A nanobody against a Sporichthya acyl carrier protein

The surface covered by this nanobody was a mostly helical patch of an acyl carrier protein from Sporichthya, where acidic side chains lay among aliphatic and aromatic ones. Proteins of this family hold growing acyl chains during biosynthesis.

The target sequence was: MTTDARISADAEVLDVVRRLITEVVGEEYLLDLEIGRETSFEDDLEMESIEFVKFGSRLTAHYGGGVDFAAFLADKDLDEIIEMRVGTVVDYVIAATS

The starting nanobody (VHH) sequence was: EVQLVESGGGLVQPGGSLRLSCAASGSRFIILVQAWYRQAPGKGRELVAGIRLFKRTDYADSVKGRFTISRDNAKNTLYLQMNSLRPEDTAVYYCAFEILEVLLGSITVYWGQGTLVTVSS

Backbone model:
Amino acid sequence: MTTDARISADAEVLDVVRRLITEVVGEEYLLDLEIGRETSFEDDLEMESIEFVKFGSRLTAHYGGGVDFAAFLADKDLDEIIEMRVGTVVDYVIAATS
Amino acid sequence: EVQLVESGGGLVQPGGSLRLSCAASGSRFIILVQAWYRQAPGKGRELVAGIRLFKRTDYADSVKGRFTISRDNAKNTLYLQMNSLRPEDTAVYYCAFEILEVLLGSITVYWGQGTLVTVSS
């Protein structure tokens, strides 16, 4: 993968992730927040656990085949999930869809 | 499949303290919610305290300031520290975990068998 292709894939996946997060938490709760790679699901987005599961389900549905968010989470310690940032999800999707 | 085992119940005088434990074991799972419920004789089961995947805790009004829920993520163990116990806290206490089971792709609530707490002079 070239440097330009990786930058494009990163931006494309981040845009999808932003949209799916917005669909789950609602636009009114994000007015003052710009979602980027460093955004924390707990600290910045303040997601409830059901919203996080809904996000994961939508992510899996969007990308299909190689993306299984539940399996991805199952390999992590609970503290790693609590501290997770959006960029970790983007990296996972890029790796799973390459 | 997940199994929950409670311990730490017993008889205690009013004003006393107890610490309940609930250990989870089983196949690969993701814990979404952990909670303590209690059921007094002749009453329905009520939520006492809960802790969600992202560290948001809830307490019943009747136990706020006296009970503390906590967890040890390395041991998959949930705790309830109960201080300043009152006779009305007498109940069977149950732990409950809401689990995403990875292989089944489904969310299931597992319950322990219960541990009796009796607060009596």

The patch took in target residues F41 and E42, a loop at M47 and E48, a helical stretch from S49 to V53, and further helical residues between A70 and I82. Numbering ran sequentially along each chain and followed no antibody scheme. Every structure and binding outcome here was computed, and none was measured.

Each mutant was made from the best design so far, called the parent, and compared with it. The first parent was the starting nanobody, which could not be placed on the target with confidence.

The first mutant carried R52->D in the binder's CDR2, where the arginine had no assignable contacts. It was predicted to be a weaker binder than the parent, and its placement was also uncertain. Reversing a positive charge may have been costly against so acidic a target.

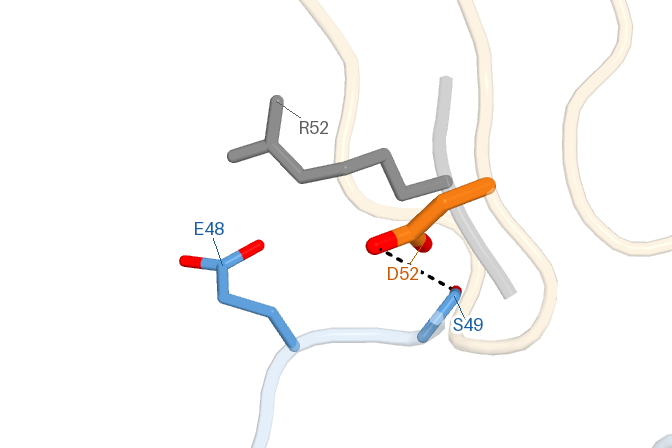
Binder substitution R52->D is shown with the old side chain in gray, the new one in orange, and target E48 and S49 in blue. Throughout, dashed lines are the polar contacts of just the one model drawn; the discussion ignores those that don't recur across predictions.

R56->L replaced another CDR2 arginine whose partners were unknown. With this substitution, the predicted affinity for the target fell. No reliable pose emerged, but one plausible cost was the loss of a polar side chain able to interact with carboxylates.

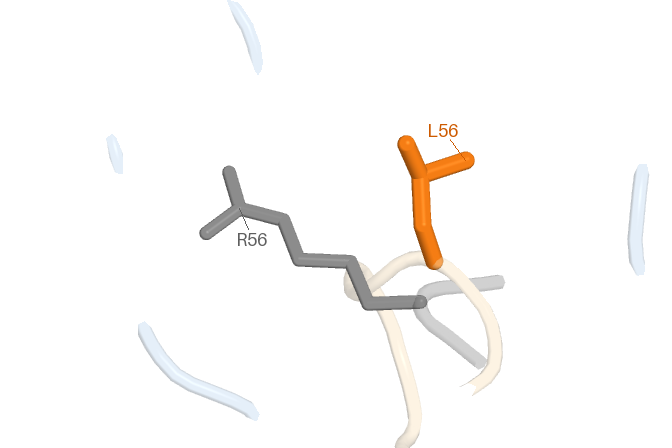
Binder substitution R56->L is shown with the old binder laid onto the new pose and no target residue near enough to draw.

In CDR1, L32->Y exchanged a leucine with no established contacts for a larger aromatic residue. When it was introduced, the modelled complex was weaker. The binding geometry stayed unresolved, so a poor fit of the bulky ring was only a possibility.

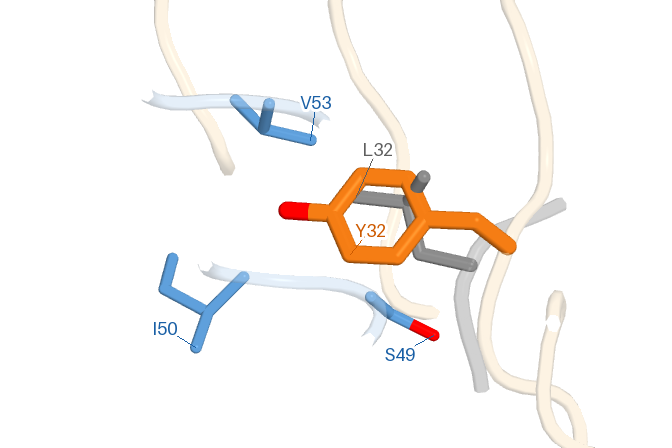
Binder substitution L32->Y is shown with target S49, I50 and V53.

V102->M put a longer, more flexible side chain into CDR3, in place of a valine whose position against the target was undefined. The predicted interaction lost strength against the parent. There were no trustworthy contacts to explain the loss.

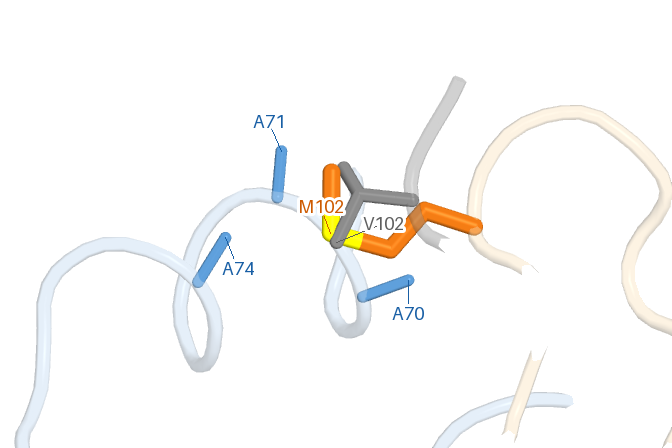
Binder substitution V102->M appears beside target A70, A71 and A74.

L32->K returned to the still unplaced CDR1 leucine and gave that position a positive charge. Relative to the parent, it was predicted to disfavor complex formation. The mutant had no dependable pose, but the result suggested that an acidic target would not reward positive charge at just any position.

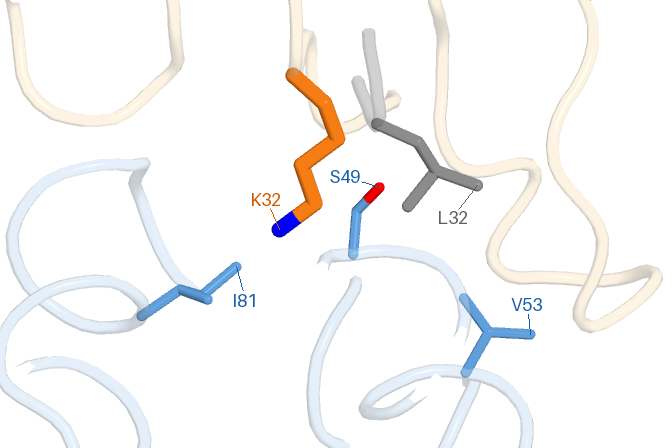
Binder substitution L32->K is shown with target S49, V53 and I81.

R56->H swapped the CDR2 arginine, again without known partners, for a smaller polar ring. The computed binding outlook was likely neutral, and the parent was kept. The pose remained uncertain. Since histidine is mostly uncharged and was tolerated where leucine was not, polarity may have mattered more here than a full charge.

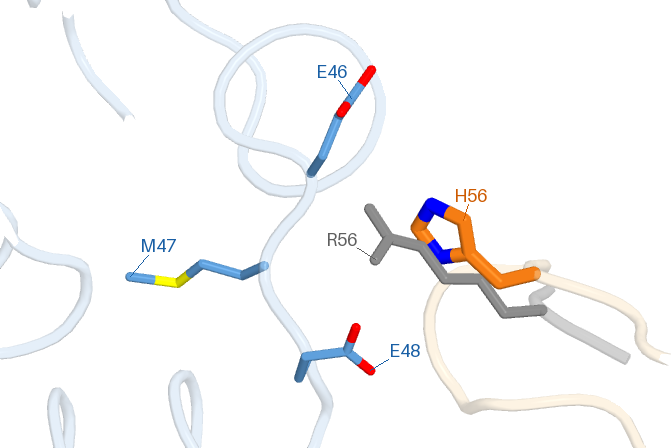
Binder substitution R56->H appears with target E46, M47 and E48.

R28->V removed a CDR1 arginine for which no contacts could yet be read. This mutant came out as a weaker predicted binder than the parent. It too lacked a settled pose, though a short hydrocarbon would have given up any long-reaching attraction to the target's acidic groups.

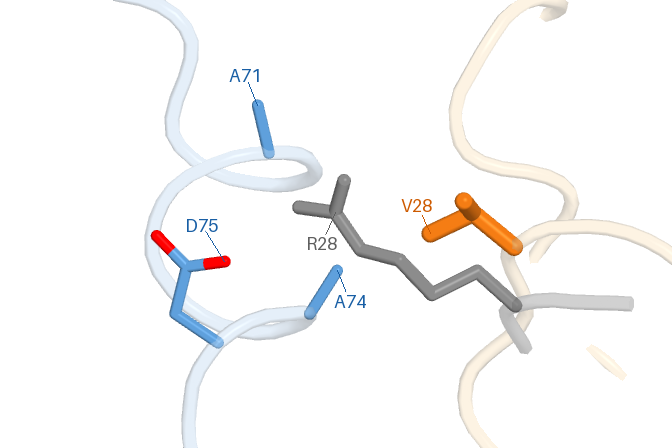
Binder substitution R28->V is shown with target A71, A74 and D75.

L53->T made a CDR2 leucine of undetermined contacts smaller and more polar. With threonine there, the computed affinity dropped. Loss of hydrophobic surface was a reasonable guess at the cause, although no firm structure supported it.

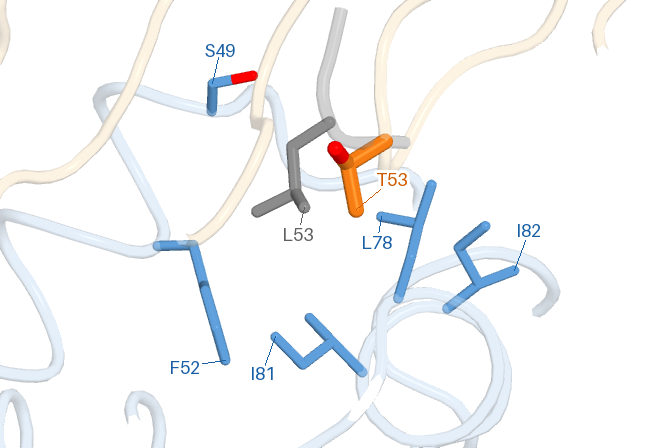
Binder substitution L53->T appears with target S49, F52, L78, I81 and I82.

R52->V replaced the unplaced CDR2 arginine with a small neutral residue. Once it was introduced, the predicted complex was weaker, and its arrangement was still in doubt. Both valine and aspartate had now fared worse, which pointed to loss of the long, positive side chain as a shared cause.

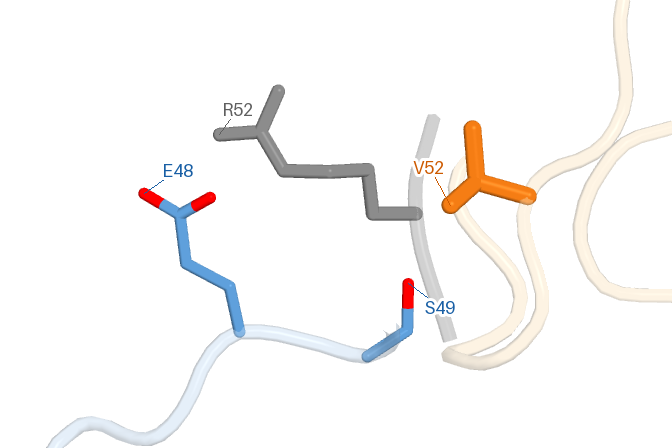
Binder substitution R52->V is shown with target E48 and S49.

L32->T shortened the CDR1 leucine, whose partners remained unknown, and added a hydroxyl. The modelled interaction was less strong than the parent's. No clear pose resulted, but the losses with tyrosine, lysine and threonine together suggested a preference for a medium-sized aliphatic side chain.

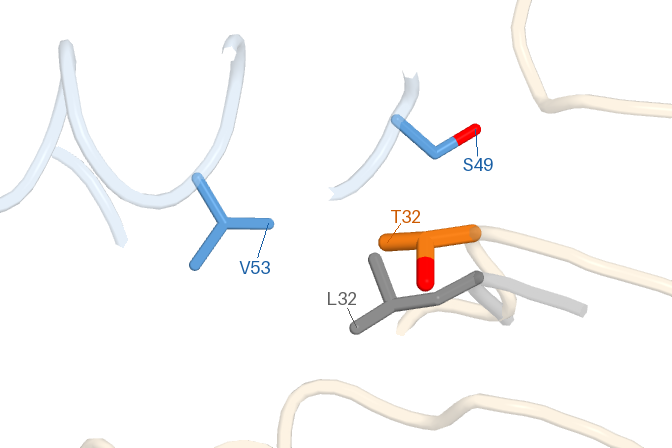
Binder substitution L32->T appears beside target S49 and V53.

L53->M exchanged the CDR2 leucine, still without defined contacts, for an unbranched residue of similar size. In the prediction, it seemed to leave complex formation unaffected, and it was not carried forward. Placement stayed unreliable, yet the contrast with threonine fitted a need for hydrophobic bulk more than for one exact shape.

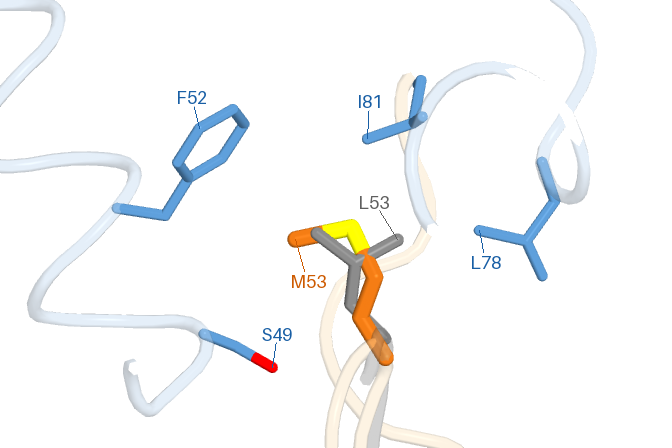
Binder substitution L53->M is shown with target S49, F52, L78 and I81.

I30->V trimmed one carbon from a CDR1 isoleucine that had no assignable contacts. The computed outlook for binding was likely positive, and this mutant became the parent. The nanobody now took up a defined pose, with its V30 resting against target L73 and A74. The smaller side chain probably fitted this helical surface more easily, letting the surrounding loop settle.

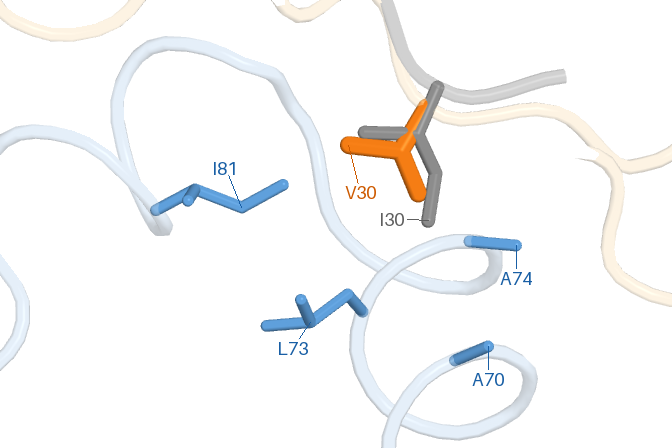
Binder substitution I30->V appears with target A70, L73, A74 and I81.

In the new parent, binder L32 lay against target V53 and made a backbone hydrogen bond to target S49. L32->A cut its side chain down to a methyl group. The mutant was predicted to be a far weaker binder, and the defined pose was lost. Alanine can make the same backbone bond, so the missing packing against V53 was the likelier cause.

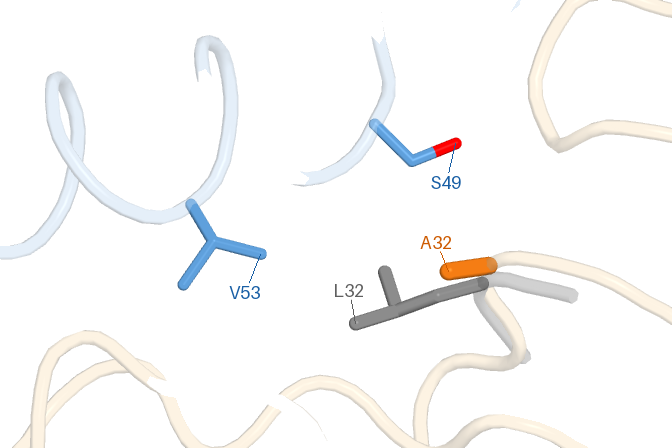
Binder substitution L32->A is shown with target S49 and V53.

V30->M lengthened the CDR1 residue that sat against target L73 and A74. With methionine, the predicted affinity fell sharply, and the binder could no longer be placed reliably. Valine had outperformed both isoleucine and methionine, which suggested that there was room here only for a compact side chain.

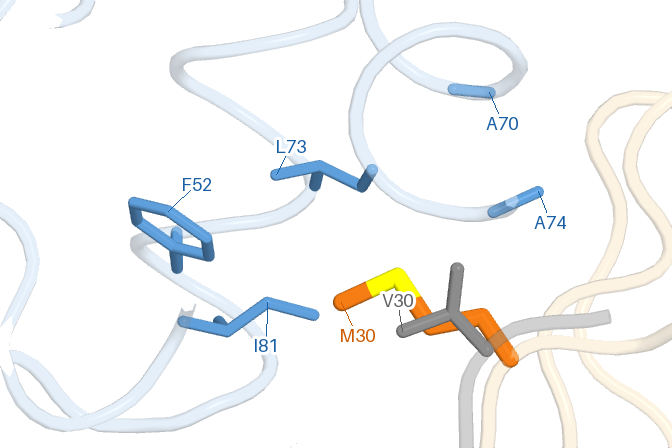
Binder substitution V30->M appears with target F52, A70, L73, A74 and I81.

F29->L altered the neighboring CDR1 phenylalanine, which only grazed target A74. When it was introduced, the modelled complex was about as tight as before, and the parent was retained. The leucine made no persistent contact. Elsewhere, binder L53 gained packing against target F52, while binder R28 lost its hydrogen bond to the backbone of target A71. These shifts may have offset each other, with position 29 itself contributing little.

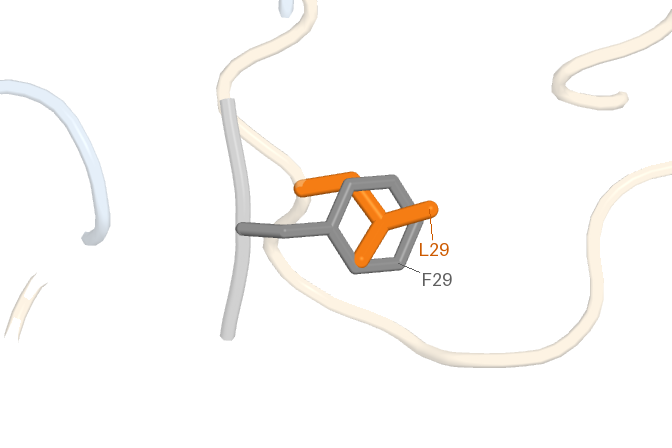
Binder substitution F29->L is shown with the old binder superimposed on the new pose and no target residue close enough to draw.

L32->Q placed a polar amide where the binder's leucine touched target V53 and bonded through the backbone to target S49. The predicted interaction lost a great deal of strength against the parent, and no dependable pose remained. Glutamine is close to leucine in size, so size alone seemed insufficient beside the nonpolar V53. All the replacements at this position were consistent with a need for both leucine's shape and its hydrophobicity.

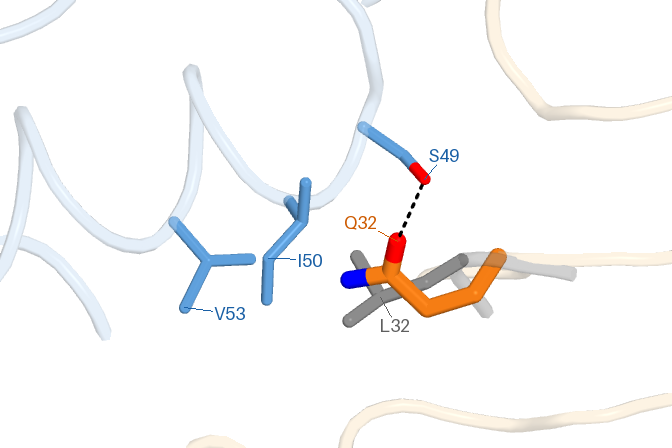
Binder substitution L32->Q appears with target S49, I50 and V53.

R52->K changed the CDR2 arginine that, in this parent, formed a salt bridge with target E48. Complex formation was predicted to be essentially unaffected, and the parent stayed. The lysine only brushed target E48 and S49. Given the earlier losses with aspartate and valine, a positive charge near E48 may have been enough without a well-formed salt bridge.

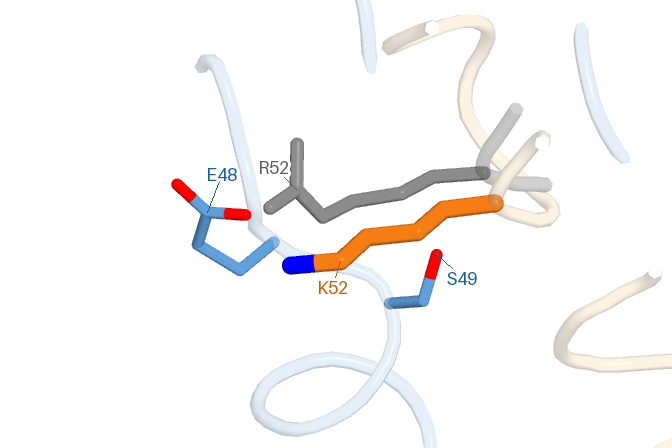
Binder substitution R52->K is shown with target E48 and S49.

V33->D put a carboxylate in place of a CDR1 valine that had no lasting contact with the target. The computed binding outlook was strongly positive, and the mutant became the parent. Binder D33 formed a hydrogen bond to target S49. In CDR2, L53 lost its backbone hydrogen bond to that serine, while F54 gained packing against target F41. The aspartate probably offered the serine a better partner and let CDR2 settle differently, although the effects of these changes could not be separated.

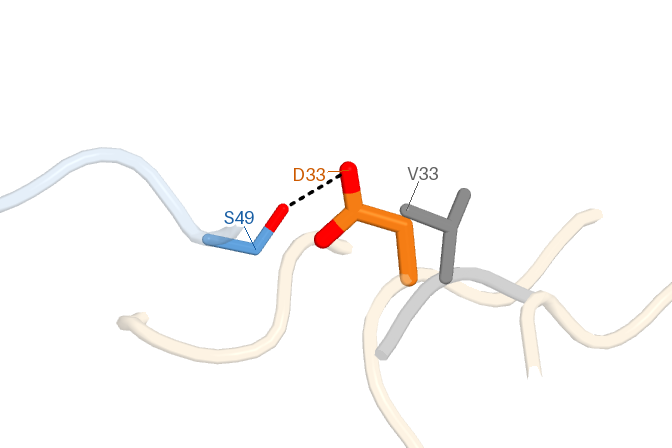
Binder substitution V33->D appears beside target S49.

The best design overall carried I30->V and V33->D. It was predicted to bind far better than the starting nanobody, and its interface was modelled with moderate confidence.

Its sequence was: EVQLVESGGGLVQPGGSLRLSCAASGSRFVILDQAWYRQAPGKGRELVAGIRLFKRTDYADSVKGRFTISRDNAKNTLYLQMNSLRPEDTAVYYCAFEILEVLLGSITVYWGQGTLVTVSS

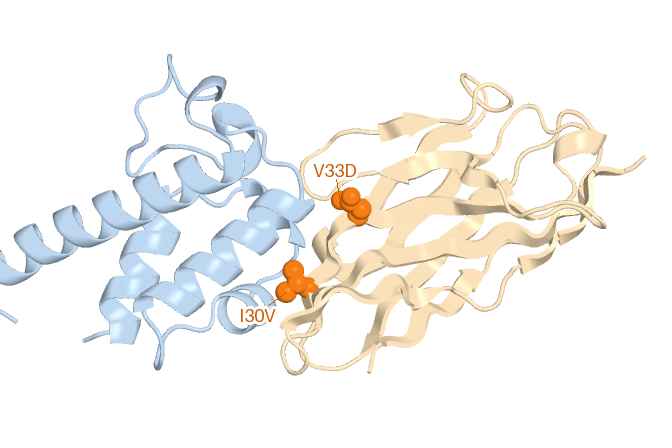
The whole final complex is shown with the target in pale blue, the binder in pale orange, and the side chains changed by I30->V and V33->D as orange spheres.

Taken together, the predictions favored closely fitted hydrophobic side chains on the target's helices. In CDR1, that meant a compact valine at 30 against target L73 and A74, and leucine at 32 against target V53. In CDR2, position 53 accepted leucine or methionine, with the leucine meeting target S49, F52, L78 and I81. In CDR3, valine at 102 lay on target A70 and A71 and was preferred to methionine. Binder I31, F54, K55, L100, I107 and framework N73 also made contacts, but were never varied.

Among polar residues, the predictions favored those with a specific partner: aspartate at binder position 33 for target S49, and arginine at 28 for target D75 and the backbone of A71. Binder R52 and R56 both formed salt bridges with target E48, with lysine tolerated at 52 and histidine at 56. The changes to avoid, by these predictions, were lengthening residue 30, replacing the leucine at 32, making 53 small and polar, removing the positive charge at 52, and putting aliphatic residues at 28 or 56. Even against this acidic target, an added negative charge was favored where it had a hydrogen bond donor to meet.